# Designing a minibinder against a plant trafficking protein particle complex subunit

The target was a trafficking protein particle complex subunit from Mesangiospermae, or possibly one domain of it.

Target sequence: MASTACFIIVSRNDIPIYEAEVGSAVKEEAAHQHQFILHAALDIVQDLAWTTSAMFLKAVDRFNDLVVSVYVTAGHTRLMLLHDSRNEDGIKSFFQEVHELYIKILLNPLYLPGSRITSSHFDTKVRALARKYL

Starting minibinder: MSLEEVARELRKFRFIDAYTYLNYVILEASDEDPERGIRLAESMKDFFLKYILRKVGKKDYAEVRRLAEKFVELLVEEIRRRNQ

Predicted complex (target, then binder):
């Protein structure tokens, strides 16, 4: 079971559109460190995306016992997770199910692609998926 | 040397997005409380140096350290200047 899980969704234009600390409670300073690591990983993901067609990137960066895992959609939206989980299959399932939730948001004609995701329903479901799989 | 010039030099180490985020967060915190902004900048400097120096080659250590330290120094000076 992961004690650290910080999840973000980043648009193709590198704008964060969703953020959640879904692991154990963290102090403000640790939350900023988590975001720094995740944002630093975006440069690495961009480099890797030019060399591979794989959607799931198990470990694009590591810092201490933390790993950044990434799922890149066909539209170049990045689902990114900073975690200490040892359950690779769980991480894949988490990304796949969150991706399906995100697709449902994109199908809503009132949602402007690239804008922030403010749905409390989406947030509740993402947090439930994190508890289930991470 | 300005914050913009330091940021431009740091671009060659491919961490510009992380520096942009850090700059934004520190300035946002300083709007609430300048002392909190300064403490955050200094705390994140230690973390930033620990993180970025692991990612660059040894030949770049001195330059990266200098730029990172200068970035934080200029940011602290800007916070203090804004709150005179």
């Amino acid at each position: 079971m992961a004690s650290t899980a910080c999840f973000i969704i980043v648009s193709r234009n590198d704008i964060p559109i969703y953020e959640a600390e879904v692991g154990s409670a963290v102090k403000e300073e640790a939350a900023h460190q988590h975001q720094f690591i995740l944002h630093a990983a975006l440069d690495i993901v961009q480099d890797l995306a030019w060399t591979t067609s794989a959607m799931f990137l198990k470990a694009v960066d590591r810092f201490n016992d933390l790993v950044v895992s990434v799922y890149v959609t066909a539209g170049h939206t990045r689902l990114m997770l900073l975690h200490d989980s040892r359950n690779e299959d769980g991480i894949k399932s988490f990304f796949q199910e969150v991706h399906e939730l995100y697709i449902k948001i994109l199908l809503n004609p009132l949602y402007l692609p690239g804008s922030r995701i403010t749905s409390s329903h989406f947030d509740t479901k993402v947090r439930a998926l994190a508890r289930k799989y991470l | 040397m300005s914050l913009e010039e330091v940021a431009r030099e740091l671009r060659k180490f491919r961490f510009i997005d992380a520096y942009t985020y850090l700059n934004y967060v520190i300035l946002e915190a300083s709007d609430e409380d300048p002392e909190r902004g300064i403490r955050l900048a200094e705390s994140m400097k230690d973390f930033f140096l620990k993180y970025i120096l692991r990612k660059v080659g040894k030949k770049d250590y001195a330059e990266v350290r200098r730029l990172a330290e200068k970035f934080v120094e200029l940011l602290v000076e800007e916070i203090r200047r804004r709150n005179q």

All structures here were predicted, and the changes in binding came from a computational model's assessment of them, not from measurements.

## The second helix and the polar rim

Round 1 made the substitution Ser30Gly in the binder's second helix, and it was predicted to be advantageous. The starting design could not be placed on the target with confidence, so there were no earlier contacts to compare. Gly30 made no consistent contact with the target, which left the gain unexplained. This variant became the parent, meaning the best design so far, on which further substitutions were made and judged.

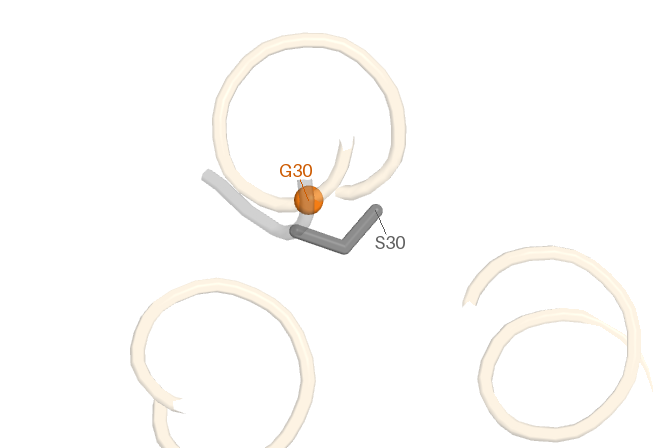
Ser30Gly, with no target residue near enough to draw; close-ups show the old side chain in gray, the new one in orange and any target residues in blue. Here and below, any dashes link polar atoms that lie close in one sampled model; only those that persist from model to model count as bonds in the text.

In round 2, Lys55Arg in the third helix was predicted to be damaging. The parent's Lys55 formed a salt bridge with target Asp61, whereas the arginine variant had no reliable binding pose. Arginine keeps the positive charge but ends in a broader, flatter group, which may have fitted poorly in this particular parent. Lys55 was retained.

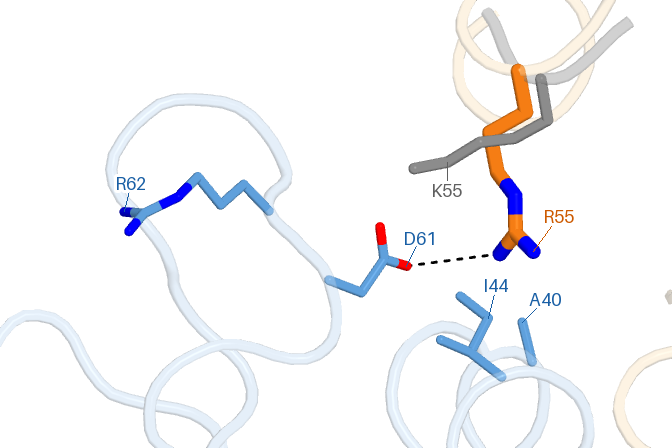
Lys55Arg, shown with target Ala40, Ile44, Asp61 and Arg62.

Arg14Gly, in the loop before the second helix, was predicted to be tolerated in round 3, with essentially no change. Arg14 had formed a salt bridge with target Asp47, while glycine only grazed target Asp43. Binder Lys50 also lost its contact with target Phe63. On the other hand, binder Phe15 gained a backbone hydrogen bond to Asp43, and binder Asp17 no longer sat near that like charge. These gains and losses may have cancelled out, and the parent kept Arg14.

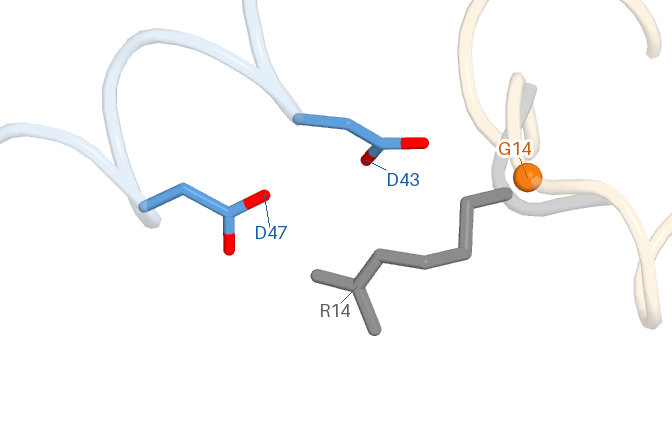
Arg14Gly beside target Asp43 and Asp47.

## Along the target helix from His32 to Gln46

Round 4 put Leu40Pro into the third helix, a change predicted to be severely damaging. Leu40 had rested against target His32, and with proline the model found no convincing placement for the binder. Proline lacks the backbone NH needed for helical hydrogen bonding, so it probably disturbed the helix as well as removing the leucine's packing surface. The variant was dropped.

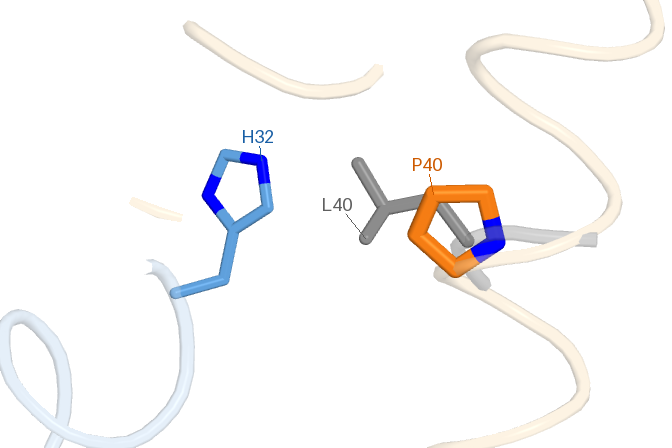
Leu40Pro near target His32, with the variant laid onto the earlier design's pose.

Round 5 combined Asp17Tyr in the second helix with Lys50Gln in the third, and the pair was predicted to be advantageous. Asp17 had touched target His39 and Leu42, but its negative charge lay close to target Asp14 and Asp43. Tyr17 kept that packing and extended it to target Asp14, Asp43 and Gln46. It also hydrogen-bonded to Asp14 and Gln46 and made a backbone hydrogen bond to Asp43. Gln50 lay against target Phe63 as the lysine had, while binder Val25 lost contact with target His32.

Replacing a repelled carboxylate with a neutral ring that can donate a hydrogen bond makes chemical sense at an acidic patch. Neither substitution was tested alone, however, so the credit belonged to the pair. Both were carried forward.

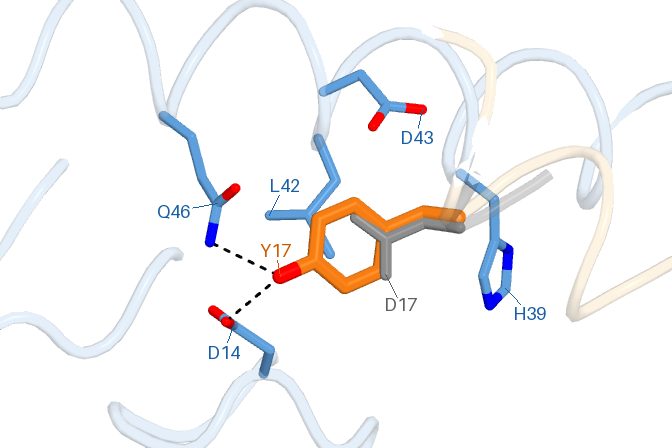
Asp17Tyr among target Asp14, His39, Leu42, Asp43 and Gln46.

The prediction for round 6, Phe47Tyr in the third helix, was that it would be damaging. Either ring packed against target Gln33, Phe36, Ile37 and Phe63, a largely nonpolar group of neighbours. Elsewhere, binder Tyr17 stopped packing against target Gln46, and binder Gln50 left Phe63. The added hydroxyl may have been awkward to accommodate in that setting, nudging the binder out of position. Phe47 stayed.

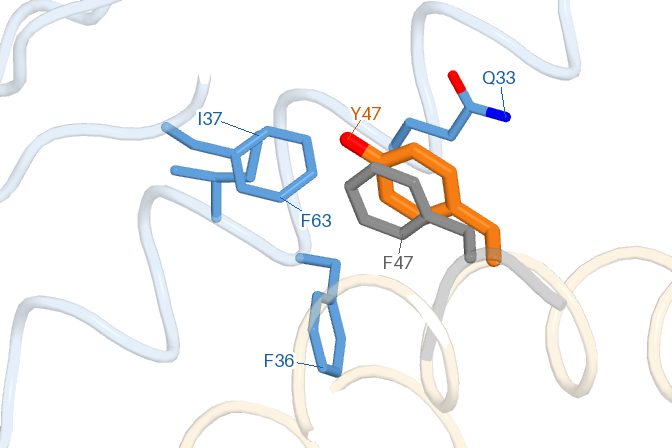
Phe47Tyr with target Gln33, Phe36, Ile37 and Phe63.

Tyr21Ile, in the second helix, came in round 7 and was predicted to be highly damaging. Tyr21 had stretched across target Gln35, Phe36 and His39 and hydrogen-bonded to target His32. The isoleucine variant gave no trustworthy pose. A short, branched side chain offers neither the ring's reach nor its hydroxyl, and the result suggested that the tyrosine helped anchor the binder. The parent was left as it was.

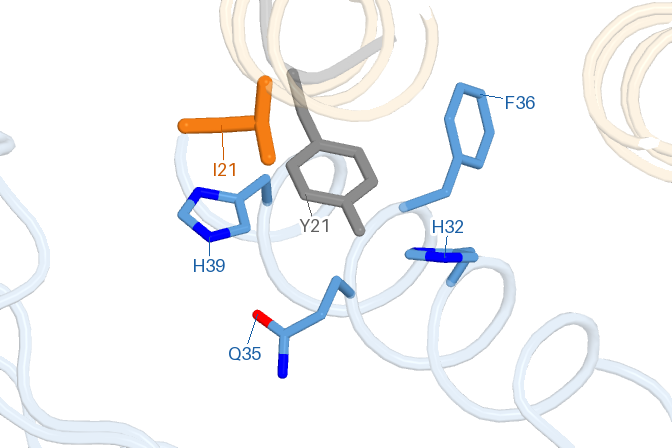
Tyr21Ile alongside target His32, Gln35, Phe36 and His39.

## Opposite target Asp43 and Asp47

Round 8 tested Phe15Leu at the start of the second helix, which was predicted to be advantageous. Both phenylalanine and leucine made only marginal contact with target Asp43, so the interface did not account for the difference. Leucine favours helices and might have fitted better within the binder itself, though that was only a guess. Leu15 joined the parent.

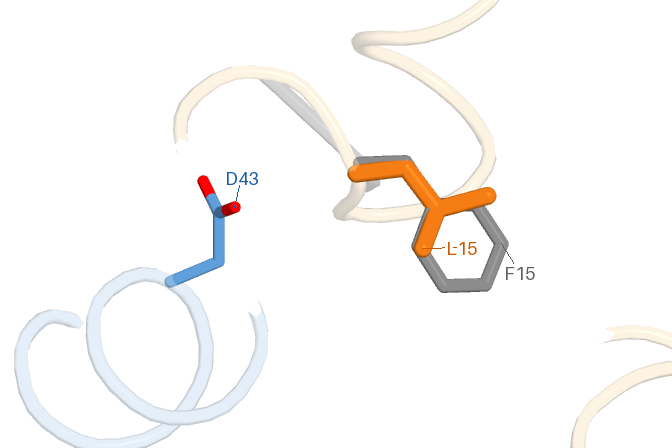
Phe15Leu next to target Asp43.

Round 9 repeated Arg14Gly on this updated parent, and it was again predicted to be tolerated, neither helping nor hurting. The arginine's packing and salt bridge with target Asp47 disappeared, leaving glycine just brushing target Asp43. This time no compensating contacts appeared. The simpler reading of both rounds was therefore that the salt bridge contributed little net benefit, as is common for ion pairs exposed to water. The substitution was not adopted.

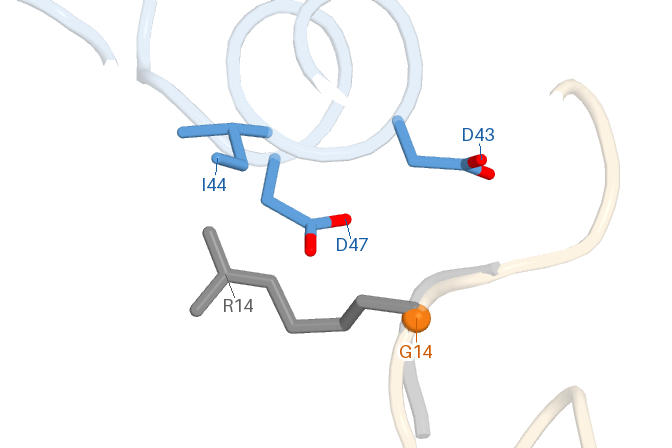
Arg14Gly with target Asp43, Ile44 and Asp47.

## Around target Phe36 and Phe63

In round 10, the second-helix substitution Leu22Ile was predicted to be damaging. Isoleucine still touched target Phe36 as leucine had, but binder Met44 lost its packing against target Gln33. The two side chains are the same size, and isoleucine simply branches closer to the backbone. That pointed to shape, or isoleucine's weaker preference for helices, as the likely cause. Leu22 was kept.

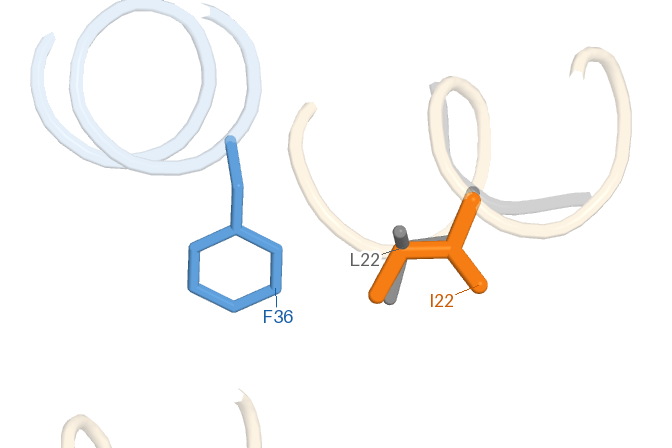
Leu22Ile against target Phe36.

Arg54His in the third helix, tried in round 11, was predicted to be tolerated and left the design about level with the parent. Arg54 had lain against target Phe63 and hydrogen-bonded to target Asn64. Histidine preserved the packing without the hydrogen bond, and binder Gln50 lost its own contact with Phe63. The bond to Asn64 thus seemed dispensable, at least while position 54 still covered the aromatic ring. The parent retained Arg54.

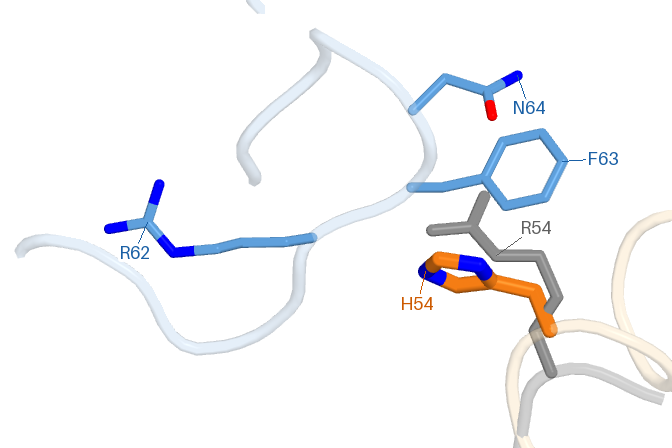
Arg54His near target Arg62, Phe63 and Asn64.

Round 12 introduced Leu22Phe, and the model predicted it to be damaging. Phe22 maintained the contact with target Phe36, and binder Tyr21 even gained packing against the same residue, so the contacts alone did not explain the loss. Taken with the isoleucine result, it suggested a space that suited leucine's shape better than either early branching or a bulky ring. The variant was set aside.

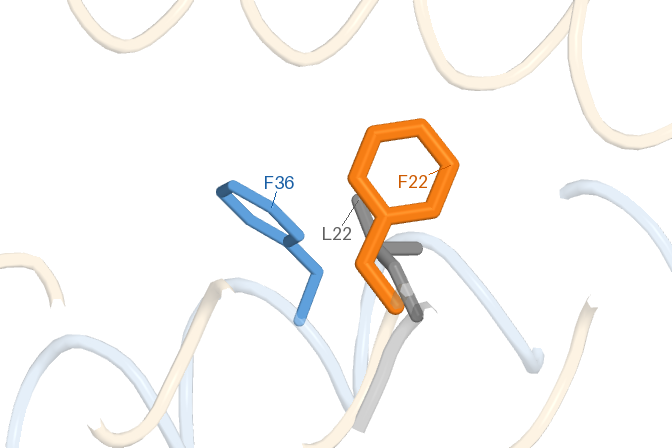
Leu22Phe beside target Phe36.

## The start of the second helix, and the fourth helix

Round 13 made Ile16Lys near the start of the second helix, and it was predicted to be strongly advantageous. The direct contact did not change, since both residues made a backbone hydrogen bond to target Asp43. Elsewhere, binder Arg14 gained packing against Asp43, and binder Tyr21 against target Phe36. Binder Tyr17 and Met44 lost their contacts with target His39 and Gln33 respectively, and binder Tyr51 lost a hydrogen bond to target Asp61.

This mixed exchange did not obviously explain so large a gain. One plausible inference was that a positive charge complemented the target's acidic patch of Asp14, Asp43 and Asp47, even without a defined salt bridge. Lysine may also have suited this spot on the binder better than a greasy, branched residue. Lys16 was carried into the parent.

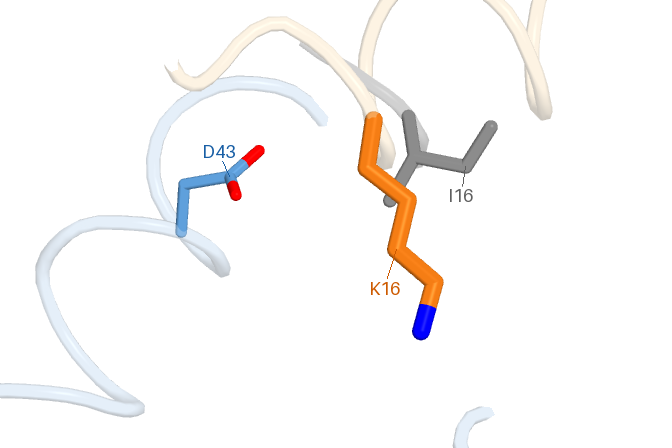
Ile16Lys with target Asp43.

For round 14, Phe71Leu in the fourth helix, the predicted effect was very damaging. Neither residue was in sustained contact with the target. At the interface, binder Tyr21 lost its packing against target Phe36, while binder Tyr17 picked up packing against target His39 and Gln46 and a hydrogen bond to the latter. The large ring at position 71 may have supported the fold that presents the binding helices, with leucine too small to do the same job. Phe71 remained.

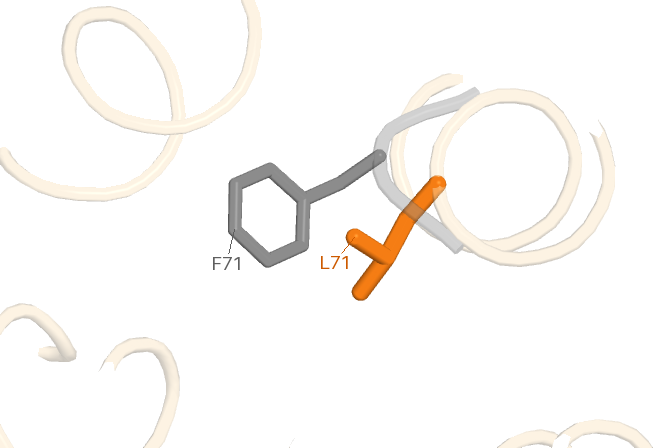
Phe71Leu, with no target residue close enough to be shown.

## The hydrophobic centre

Phe47Met was predicted to be tolerated in round 15, making no appreciable difference. Methionine reached the same target residues as phenylalanine: Gln33, Phe36, Ile37 and Phe63. A flexible nonpolar chain could apparently stand in for the ring, which fitted the idea that tyrosine's trouble here had been its hydroxyl. As there was no gain, the parent kept Phe47.

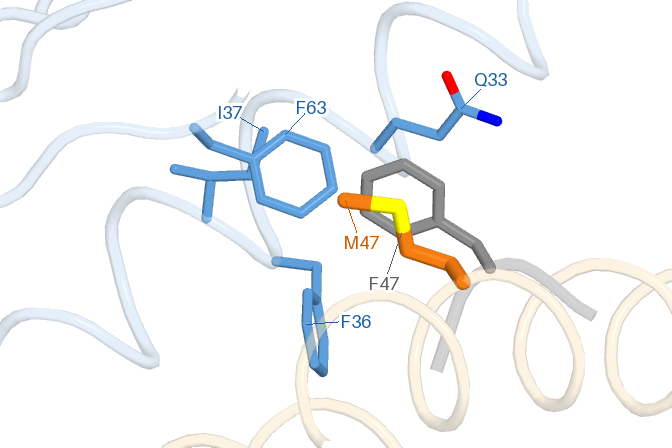
Phe47Met among target Gln33, Phe36, Ile37 and Phe63.

Round 16 tried Leu22Phe on the parent that now carried Lys16, where it was predicted to be severely damaging. Position 22 still met target Phe36, but its neighbours rearranged. Binder Met44 traded Phe36 for target Gln33, binder Tyr21 lost its hydrogen bond to target His32, and binder Arg14 stopped packing against target Asp43. A new backbone hydrogen bond from binder Ala18 to Asp43 and a hydrogen bond from binder Tyr51 to target Asp61 did not make up for it. Phenylalanine had now fared worse in two backgrounds, plausibly because it crowded the side chains around Phe36, and it was rejected again.

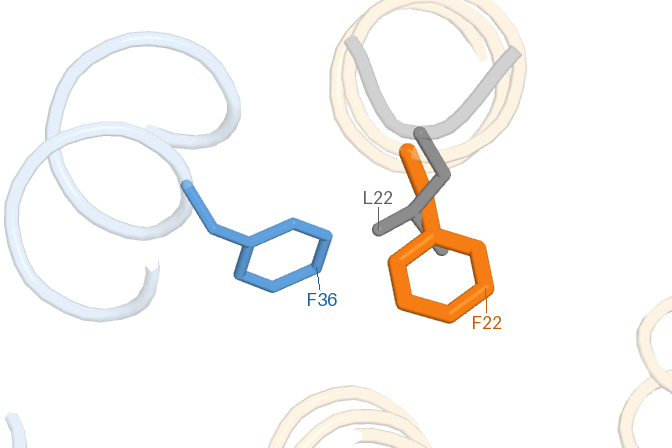
Leu22Phe and the neighbouring target Phe36.

## The first and third helices

In round 17, Ala7Gly in the first helix was predicted to be damaging. Position 7 had no persistent target contact before or after. The indirect changes matched those seen with Phe71Leu: binder Tyr21 came off target Phe36, while binder Tyr17 gained contacts with target His39 and Gln46. Glycine tends to destabilise helices, so a looser scaffold was a reasonable explanation, although the earlier gain at position 30 showed that its effect depended on location. Ala7 was retained.

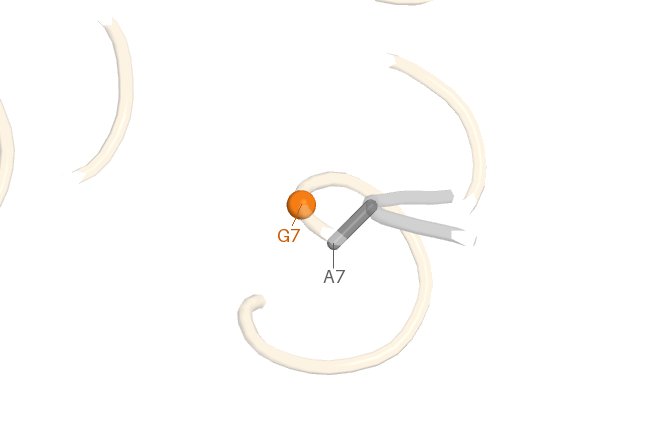
Ala7Gly, which has no target residue within drawing distance.

Round 18 revisited Lys55Arg, and on this parent it was predicted to be tolerated, with little change either way. Lys55 had made a salt bridge with target Asp61 and a hydrogen bond to the backbone of target Arg62. Arginine instead leaned against target Ile44, while binder Tyr51 gained a hydrogen bond to Asp61, which may have offset the loss. Since the same substitution had been unfavourable in round 2, its effect appeared to depend on the rest of the binder. Lys55 stayed in place.

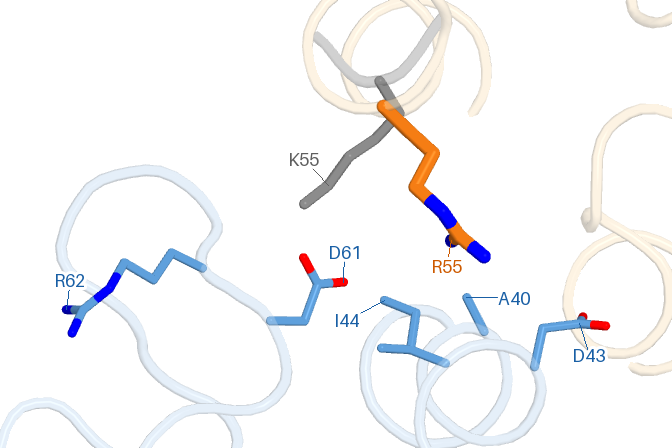
Lys55Arg with target Ala40, Asp43, Ile44, Asp61 and Arg62.

Phe47Val, in round 19, was predicted to be tolerated, coming out roughly equal to the parent. Valine held on to target Gln33 and Phe36 but no longer reached target Ile37 or Phe63. Binder Arg14 lost its packing against target Asp43, and the hydrogen bonds from binder Tyr21 to target His32 and from binder Lys55 to the target Arg62 backbone also went. The contacts did not reveal why so much could be shed so cheaply, but none of these interactions seemed essential in itself. The substitution was not carried forward.

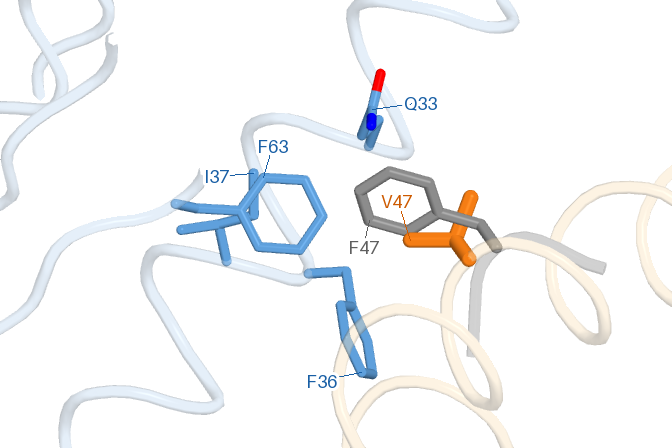
Phe47Val shown with target Gln33, Phe36, Ile37 and Phe63.

## The whole interface

The best design overall was the parent established in round 13, carrying Phe15Leu, Ile16Lys, Asp17Tyr, Ser30Gly and Lys50Gln. It was predicted to bind far better than the starting design, and its interface was modelled with confidence.

Final sequence: MSLEEVARELRKFRLKYAYTYLNYVILEAGDEDPERGIRLAESMKDFFLQYILRKVGKKDYAEVRRLAEKFVELLVEEIRRRNQ

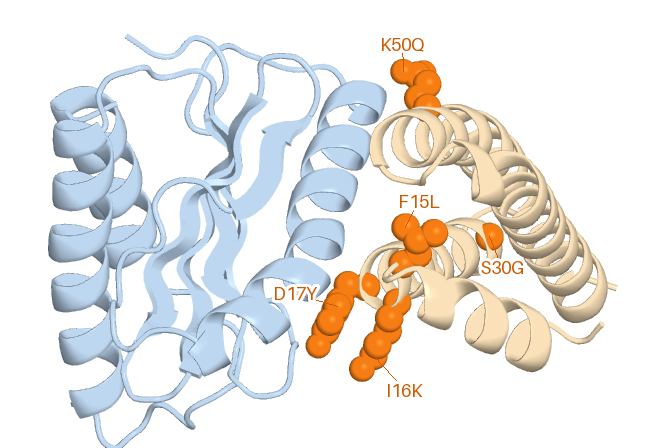
The whole final complex, with the target in pale blue, the binder in pale orange and the side chains that differ from the start as orange spheres.

The predictions favoured a binder that surrounded target Phe36 with nonpolar and aromatic side chains, here Ala18, Tyr21, Leu22, Met44, Phe47, Phe48 and Tyr51. Among those tested, position 21 preferred tyrosine to isoleucine, and position 22 preferred leucine to both alternatives. Position 47 accepted nonpolar residues of quite different sizes, but not tyrosine. Next to this cluster, binder Leu40 covered target His32.

At the acidic patch around target Asp14 and Asp43, the model favoured lysine at binder position 16 and leucine at 15. It also preferred tyrosine to aspartate at 17, though only tested together with Gln50. The rim was more forgiving: the links from binder Arg14 to target Asp47 and from binder Arg54 to target Asn64 could be lost at little predicted cost, while lysine was the safer choice at 55, opposite target Asp61. The salt bridge from binder Arg36 to target Glu28 went untested.

The predictions argued against proline at binder position 40, against reshaping positions 21 and 22, and probably against negative charge facing the target's aspartates. They also favoured leaving binder Ala7 and Phe71 intact, since trimming either was predicted to be damaging even though neither had a stable contact with the target.